# Substitutions in a minibinder against bacterial CutA

The binder covered a largely helical surface of the bacterial cation tolerance protein CutA, where several arginines lay among leucines, alanines and neighbouring loop residues. The 68-residue minibinder met this surface mainly through its second strand and first helix. All structures and binding effects described here were inferred by computation, and none was measured.

Target sequence: MRASHQKIVVVLVTCPTRAAAERLARALVARRLAACANVVPGLTSLFWWKGKLDRCPETLLLLKTTSAGFEPLRRAVLALHPYEVPEIIALPVSAAHPPYRRWVSSSVRAAPSA

Starting binder sequence: QSRVYANLTRDEDGDYKLNEIIQSDGSDSEDAIDAAVAEAIYALDKAAPDLPAGEITVDITKYLEELQ

Each design was made from, and compared with, the running best, initially the starting binder. Residues belong to the binder unless assigned to CutA or the target.

## 1. p.Asp15Asn

With p.Asp15Asn, computed binding went down sharply. Asp15, on the second strand, had formed salt bridges with CutA Arg74 and Arg75 and rested against target Leu78. The variant could not be placed reliably on the target. Asparagine is similar in size but neutral, which pointed to the lost charge as the cause.

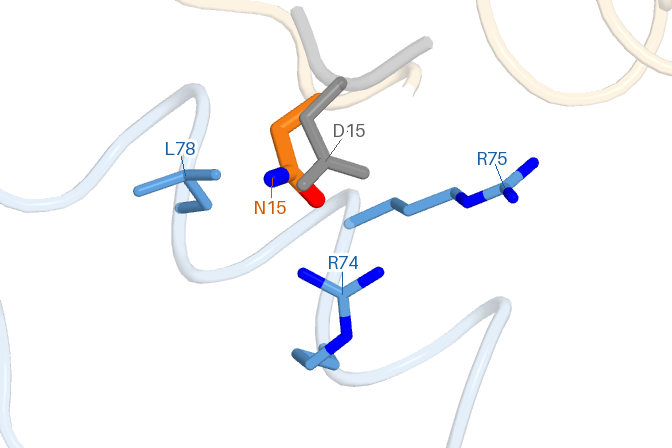
The p.Asp15Asn variant overlaid on the earlier pose, with the old side chain in gray, the new one in orange and CutA Arg74, Arg75 and Leu78 in blue. Dashes in these pictures mark polar contacts in a single prediction; some don't hold up in repeat predictions, and the text doesn't count them.

## 2. p.Asp34Glu/p.Asp45Asn

The p.Asp34Glu/p.Asp45Asn design came out far behind in the prediction. On the first helix, Asp34 had paired with CutA Arg23 and touched target Leu80, while Asp45 had paired with CutA Arg75. No dependable complex emerged, and the effect of lengthening one acid could not be separated from that of neutralizing the other.

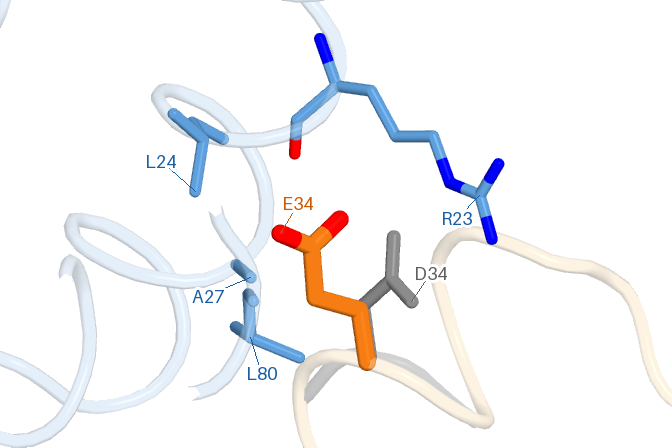
The p.Asp34Glu substitution overlaid on the earlier pose, near CutA Arg23, Leu24, Ala27 and Leu80.

## 3. p.Glu30Gln/p.Ala38Ile

The p.Glu30Gln/p.Ala38Ile design was predicted to bind better and became the running best. Ala38, on the first helix, had only grazed the target, whereas Ile38 nestled against CutA Ala27, Arg31, Leu33, Ala76 and Leu80. Gln30 still touched CutA Arg23 but without the salt bridge, and Leu67 lost contact with target Arg31. Filling a mostly nonpolar patch plausibly outweighed these losses, although neither substitution was tested alone.

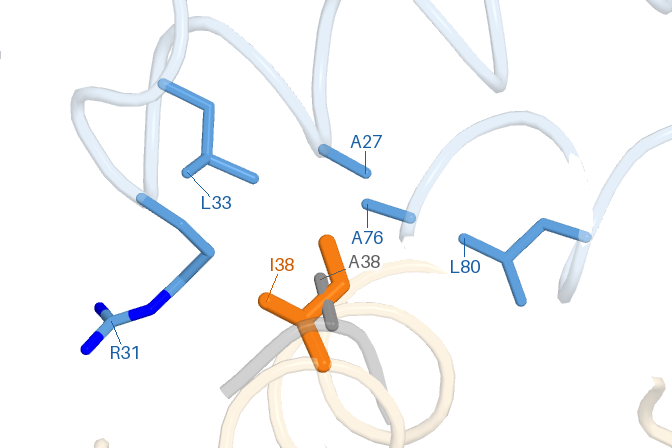
The p.Ala38Ile substitution among CutA Ala27, Arg31, Leu33, Ala76 and Leu80.

## 4. p.Asp15Ala/p.Asp34Ile

The p.Asp15Ala/p.Asp34Ile design underperformed heavily in silico and was dropped. Nonpolar side chains replaced the acids that had engaged CutA Arg74, Arg75 and Arg23, and the binder's placement became uncertain. Lost charge pairing at either position could have been responsible.

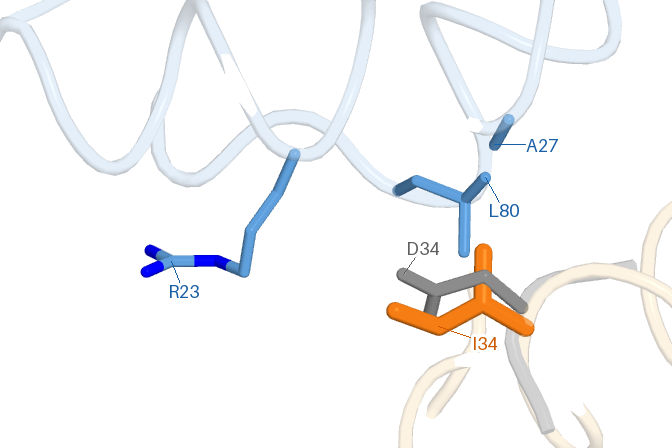
The p.Asp34Ile substitution beside CutA Arg23, Ala27 and Leu80.

## 5. p.Asp15Lys/p.Ile38Phe

The modelled interaction got much weaker with p.Asp15Lys/p.Ile38Phe, and no trustworthy arrangement of the complex was found. Lys15 may have been repelled by CutA Arg74 and Arg75, or the rigid ring of Phe38 may have been too bulky for the patch that isoleucine had occupied.

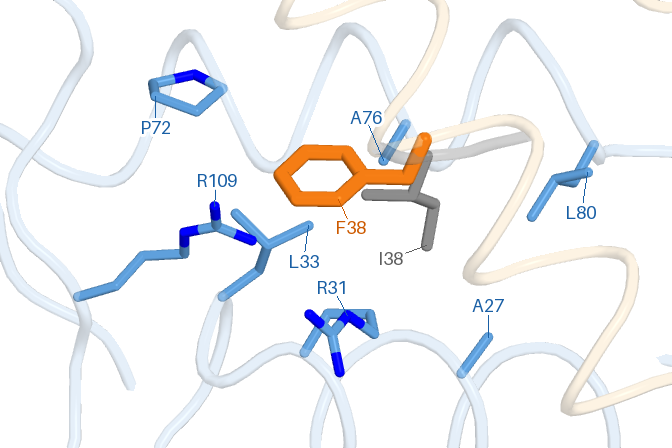
The p.Ile38Phe substitution overlaid on the earlier pose, with CutA residues including Arg31, Leu33, Ala76 and Leu80.

## 6. p.Ile41Val

Computed binding stayed about level with p.Ile41Val, so design 3 remained the running best. Ile41, on the first helix, had brushed CutA Arg75 and Ala79, and the shorter valine brushed only the latter.

Elsewhere, Tyr16 gained a backbone hydrogen bond with CutA Ala79, and Asp45 settled against target Arg75. Gly14 lost its backbone hydrogen bond to that arginine, and Ile38 and Tyr42 no longer rested on CutA Leu33. These shifts may have offset one another.

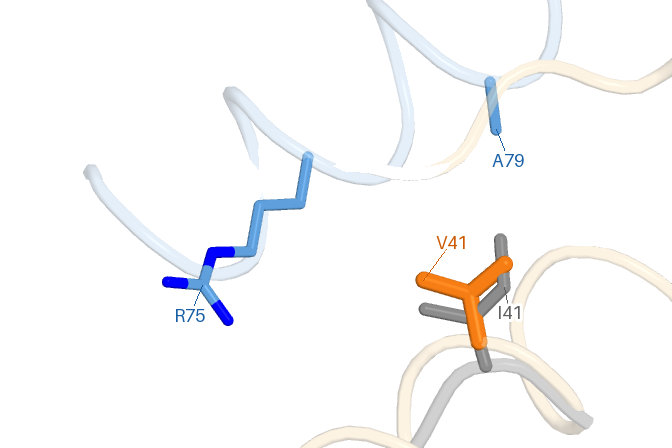
The p.Ile41Val substitution next to CutA Arg75 and Ala79.

## 7. p.Tyr42Phe

The p.Tyr42Phe design came out ahead in the prediction and was carried forward. Tyr42, on the first helix, had lain against CutA Leu33, Pro72, Arg109 and Pro112. Phenylalanine kept the first three contacts, and Lys17 gained packing against target Leu78. The ring probably suited these nonpolar neighbours better without a hydroxyl, which is costly to withdraw from water.

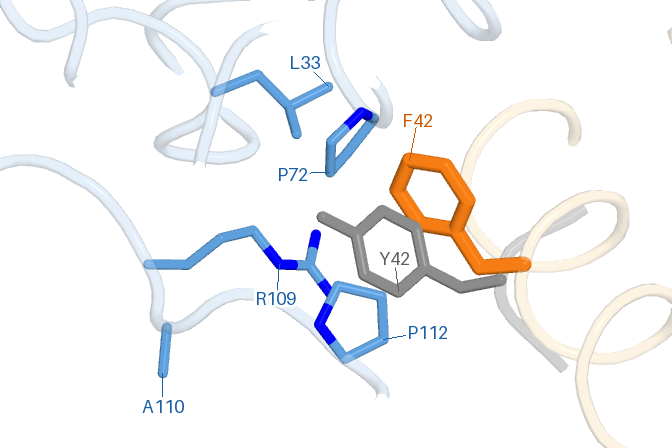
The p.Tyr42Phe substitution with CutA Leu33, Pro72, Arg109, Ala110 and Pro112.

## 8. p.Gly14Tyr/p.Glu39Asp

With p.Gly14Tyr/p.Glu39Asp, the binder was predicted to bind worse. Tyr14 preserved the strand's backbone hydrogen bond to CutA Arg75. On the first helix, Glu39 had bridged target Arg31 and Arg109 and packed against the former, but Asp39 retained only the salt bridge to target Arg31. The shorter reach of aspartate was a likely cause, though a cost from Tyr14 could not be excluded.

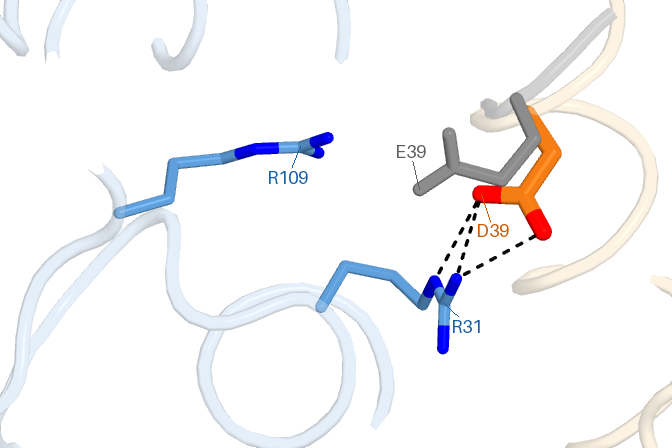
The p.Glu39Asp substitution near CutA Arg31 and Arg109.

## 9. p.Tyr63Ile/p.Leu64Val

Computed binding went up with p.Tyr63Ile/p.Leu64Val, making this design the running best. Both positions lay on the second helix and had no consistent contact with the target before or after. The only interface change was that Asp34 lost its packing against CutA Leu80, so the contacts did not explain the gain.

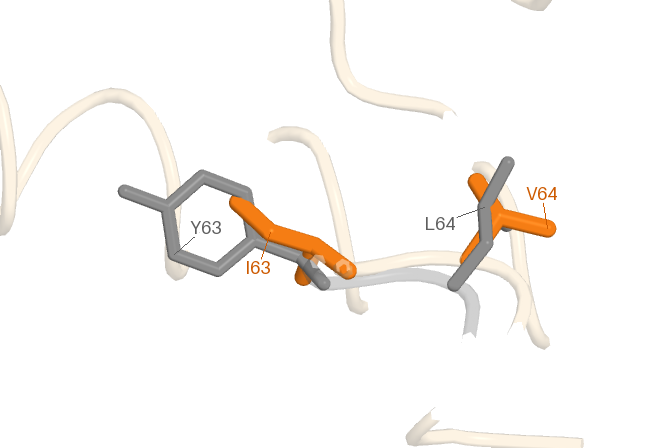
The p.Tyr63Ile/p.Leu64Val substitutions, with no CutA residue near enough to draw.

## 10. p.Phe42Val

The p.Phe42Val substitution made the modelled interaction much weaker. Where the ring had covered CutA Leu33, Pro72 and Arg109, valine only skimmed the arginine. Gln30 also lost contact with target Arg23. Nonpolar character evidently did not suffice at position 42 without the reach of a large side chain.

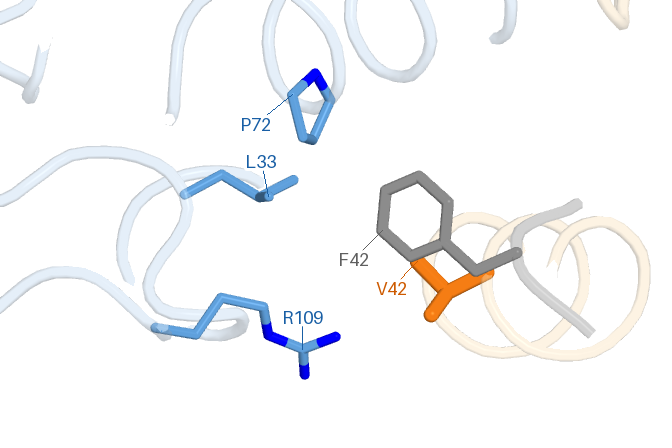
The p.Phe42Val substitution beside CutA Leu33, Pro72 and Arg109.

## 11. p.Glu39Tyr

The p.Glu39Tyr design was predicted to bind far worse. A bulky neutral ring replaced the carboxylate that had linked CutA Arg31 and Arg109, and the binder no longer had a well-defined position. Together with design 8, this suggested that the site favored both the charge and the length of glutamate.

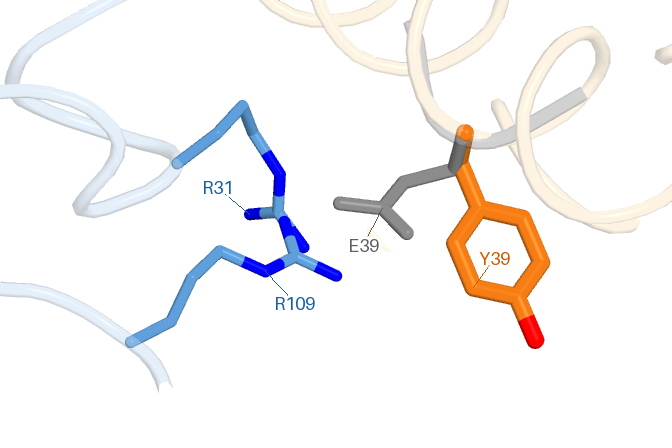
The p.Glu39Tyr variant overlaid on the earlier pose, with CutA Arg31 and Arg109.

## 12. p.Lys17Arg/p.Asp31Glu

Computed binding went down steeply with p.Lys17Arg/p.Asp31Glu. Lys17, on the second strand, had hydrogen-bonded to the backbone of CutA Leu78, His81 and Tyr83 and touched target Glu84. Asp31, on the first helix, had paired with CutA Arg26. Neither replacement held a lasting target contact, and Ile38 lost its packing against CutA Leu33.

Both charges were conserved, so geometry was the likelier problem. The flat guanidinium of arginine may not have fitted a site suited to the compact amino group of lysine, but the longer Glu31 could also have contributed.

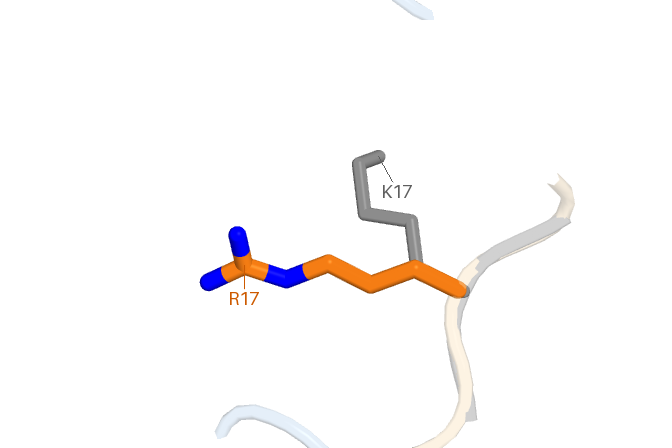
The p.Lys17Arg substitution, with the old binder overlaid on the new pose and no CutA residue near enough to draw.

## 13. p.Ile38Ala/p.Phe42Tyr

The p.Ile38Ala/p.Phe42Tyr design, which restored two starting residues, came out far behind in the prediction. Ala38 made only glancing contacts with the patch that isoleucine had filled. Tyr42 lay against CutA Arg109 and Pro112 and hydrogen-bonded to the backbone of target Ala110, but lost CutA Leu33 and Pro72. New packing of Asp45 against target Arg75 and Pro112 did not compensate. The result supported the joint value of Ile38 and Phe42.

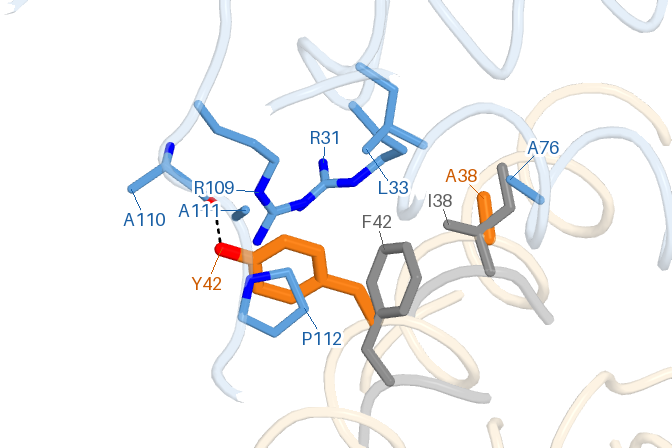
The p.Ile38Ala/p.Phe42Tyr substitutions with CutA residues including Arg31, Leu33, Ala76, Arg109, Ala110 and Pro112.

## 14. p.Asp15Asn/p.Asp45Tyr

With p.Asp15Asn/p.Asp45Tyr, the binder underperformed in silico by a wide margin and could not be positioned with confidence. Both acids that had paired with CutA Arg75 were gone, and target Arg74 lost its partner too. Because p.Asp15Asn alone had been very costly in design 1, little could be concluded about Tyr45.

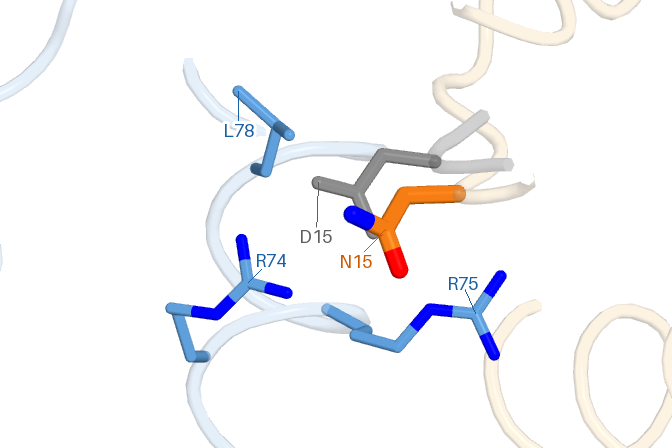
The p.Asp15Asn substitution overlaid on the earlier pose, beside CutA Arg74, Arg75 and Leu78.

## 15. p.Gly14Gln/p.Ile38Asp

The modelled interaction got far weaker with p.Gly14Gln/p.Ile38Asp, leaving no reliable complex to inspect. Aspartate would have brought a charge into the mostly nonpolar patch around CutA Leu33, Ala76 and Leu80, a probable penalty. Replacing Gly14, whose backbone had bonded to target Arg75, may have added to it.

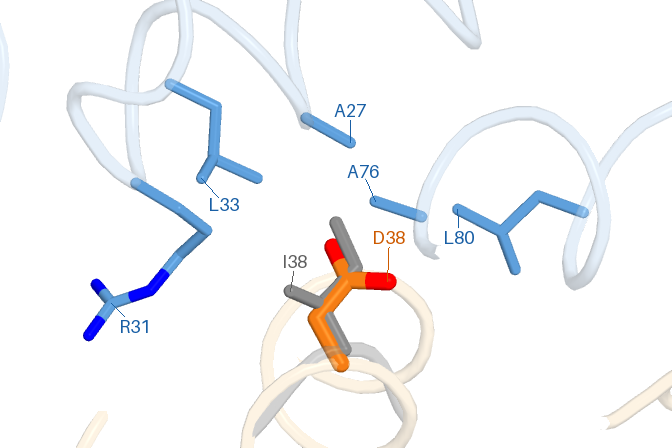
The p.Ile38Asp substitution overlaid on the earlier pose, among CutA Ala27, Arg31, Leu33, Ala76 and Leu80.

## 16. p.Phe42Val/p.Lys46Ala

The p.Phe42Val/p.Lys46Ala design was predicted to bind much worse. Val42 again gave up CutA Leu33 and Pro72 and scarcely reached target Arg109. Position 46, further along the first helix, made no regular target contact as either residue. As in design 10, loss of the ring was the likely cause.

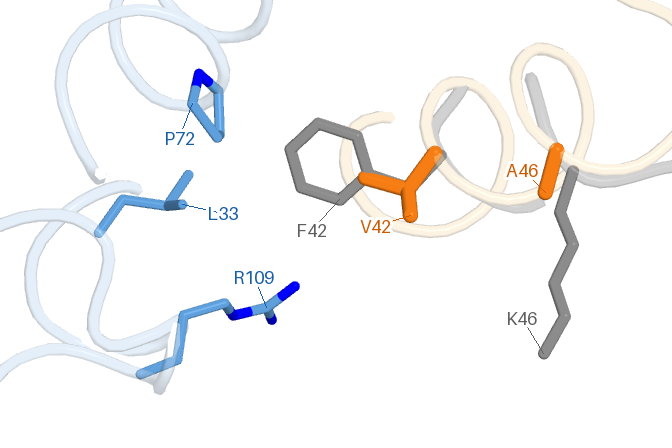
The p.Phe42Val/p.Lys46Ala substitutions with CutA Leu33, Pro72 and Arg109.

## 17. p.Asp15Asn

When p.Asp15Asn was applied alone to design 9, computed binding again went down sharply. Without the charge that had paired with CutA Arg74 and Arg75, no convincing placement was found. The substitutions retained since the start had apparently not made this acid dispensable.

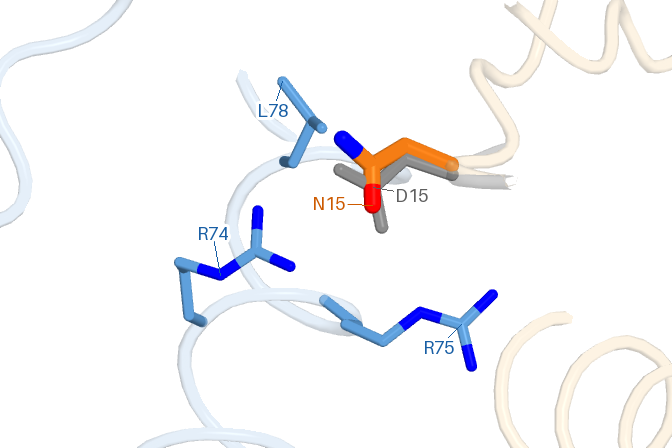
The p.Asp15Asn variant overlaid on the earlier pose, near CutA Arg74, Arg75 and Leu78.

## The resulting binder

Design 9 was the best overall and was predicted to bind far better than the starting binder. It carried p.Glu30Gln/p.Ala38Ile/p.Tyr42Phe/p.Tyr63Ile/p.Leu64Val, and its interface was modelled with confidence.

Final binder sequence: QSRVYANLTRDEDGDYKLNEIIQSDGSDSQDAIDAAVIEAIFALDKAAPDLPAGEITVDITKIVEELQ

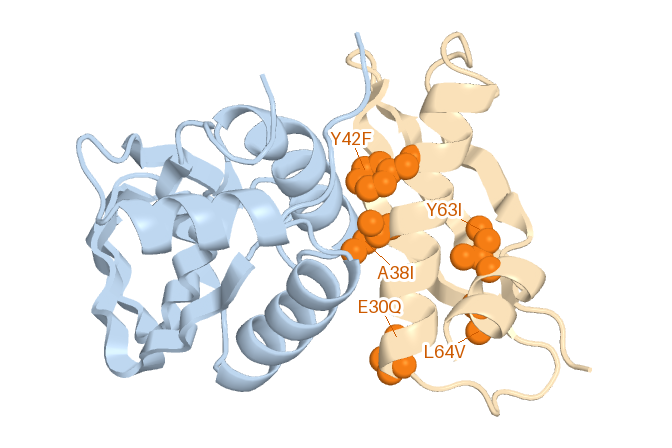
The whole final complex, with CutA in pale blue, the binder in pale orange and the side chains that differ from the start as orange spheres.

## What the predictions favored

The predictions favored a nonpolar centre flanked by acids matched to the target's arginines. The clearest preferences were for aspartate at position 15, facing CutA Arg74 and Arg75; glutamate at 39, spanning CutA Arg31 and Arg109; and phenylalanine at 42, covering CutA Leu33 and Pro72.

Paired substitutions gave less direct support for isoleucine at 38 in the nonpolar patch, lysine at 17 against the target backbone, and aspartates at 31, 34 and 45 opposite CutA Arg26, Arg23 and Arg75, respectively. The salt bridge at position 30 was dispensable alongside Ile38, position 41 tolerated valine, and the Ile63 and Val64 pair was favored for reasons that remained unclear.

The predictions argued against neutralizing positions 15 or 39, shrinking position 42, and, less directly, placing a small, charged or aromatic residue at 38. They also called for caution with charge-preserving swaps, since every design that included one came out behind.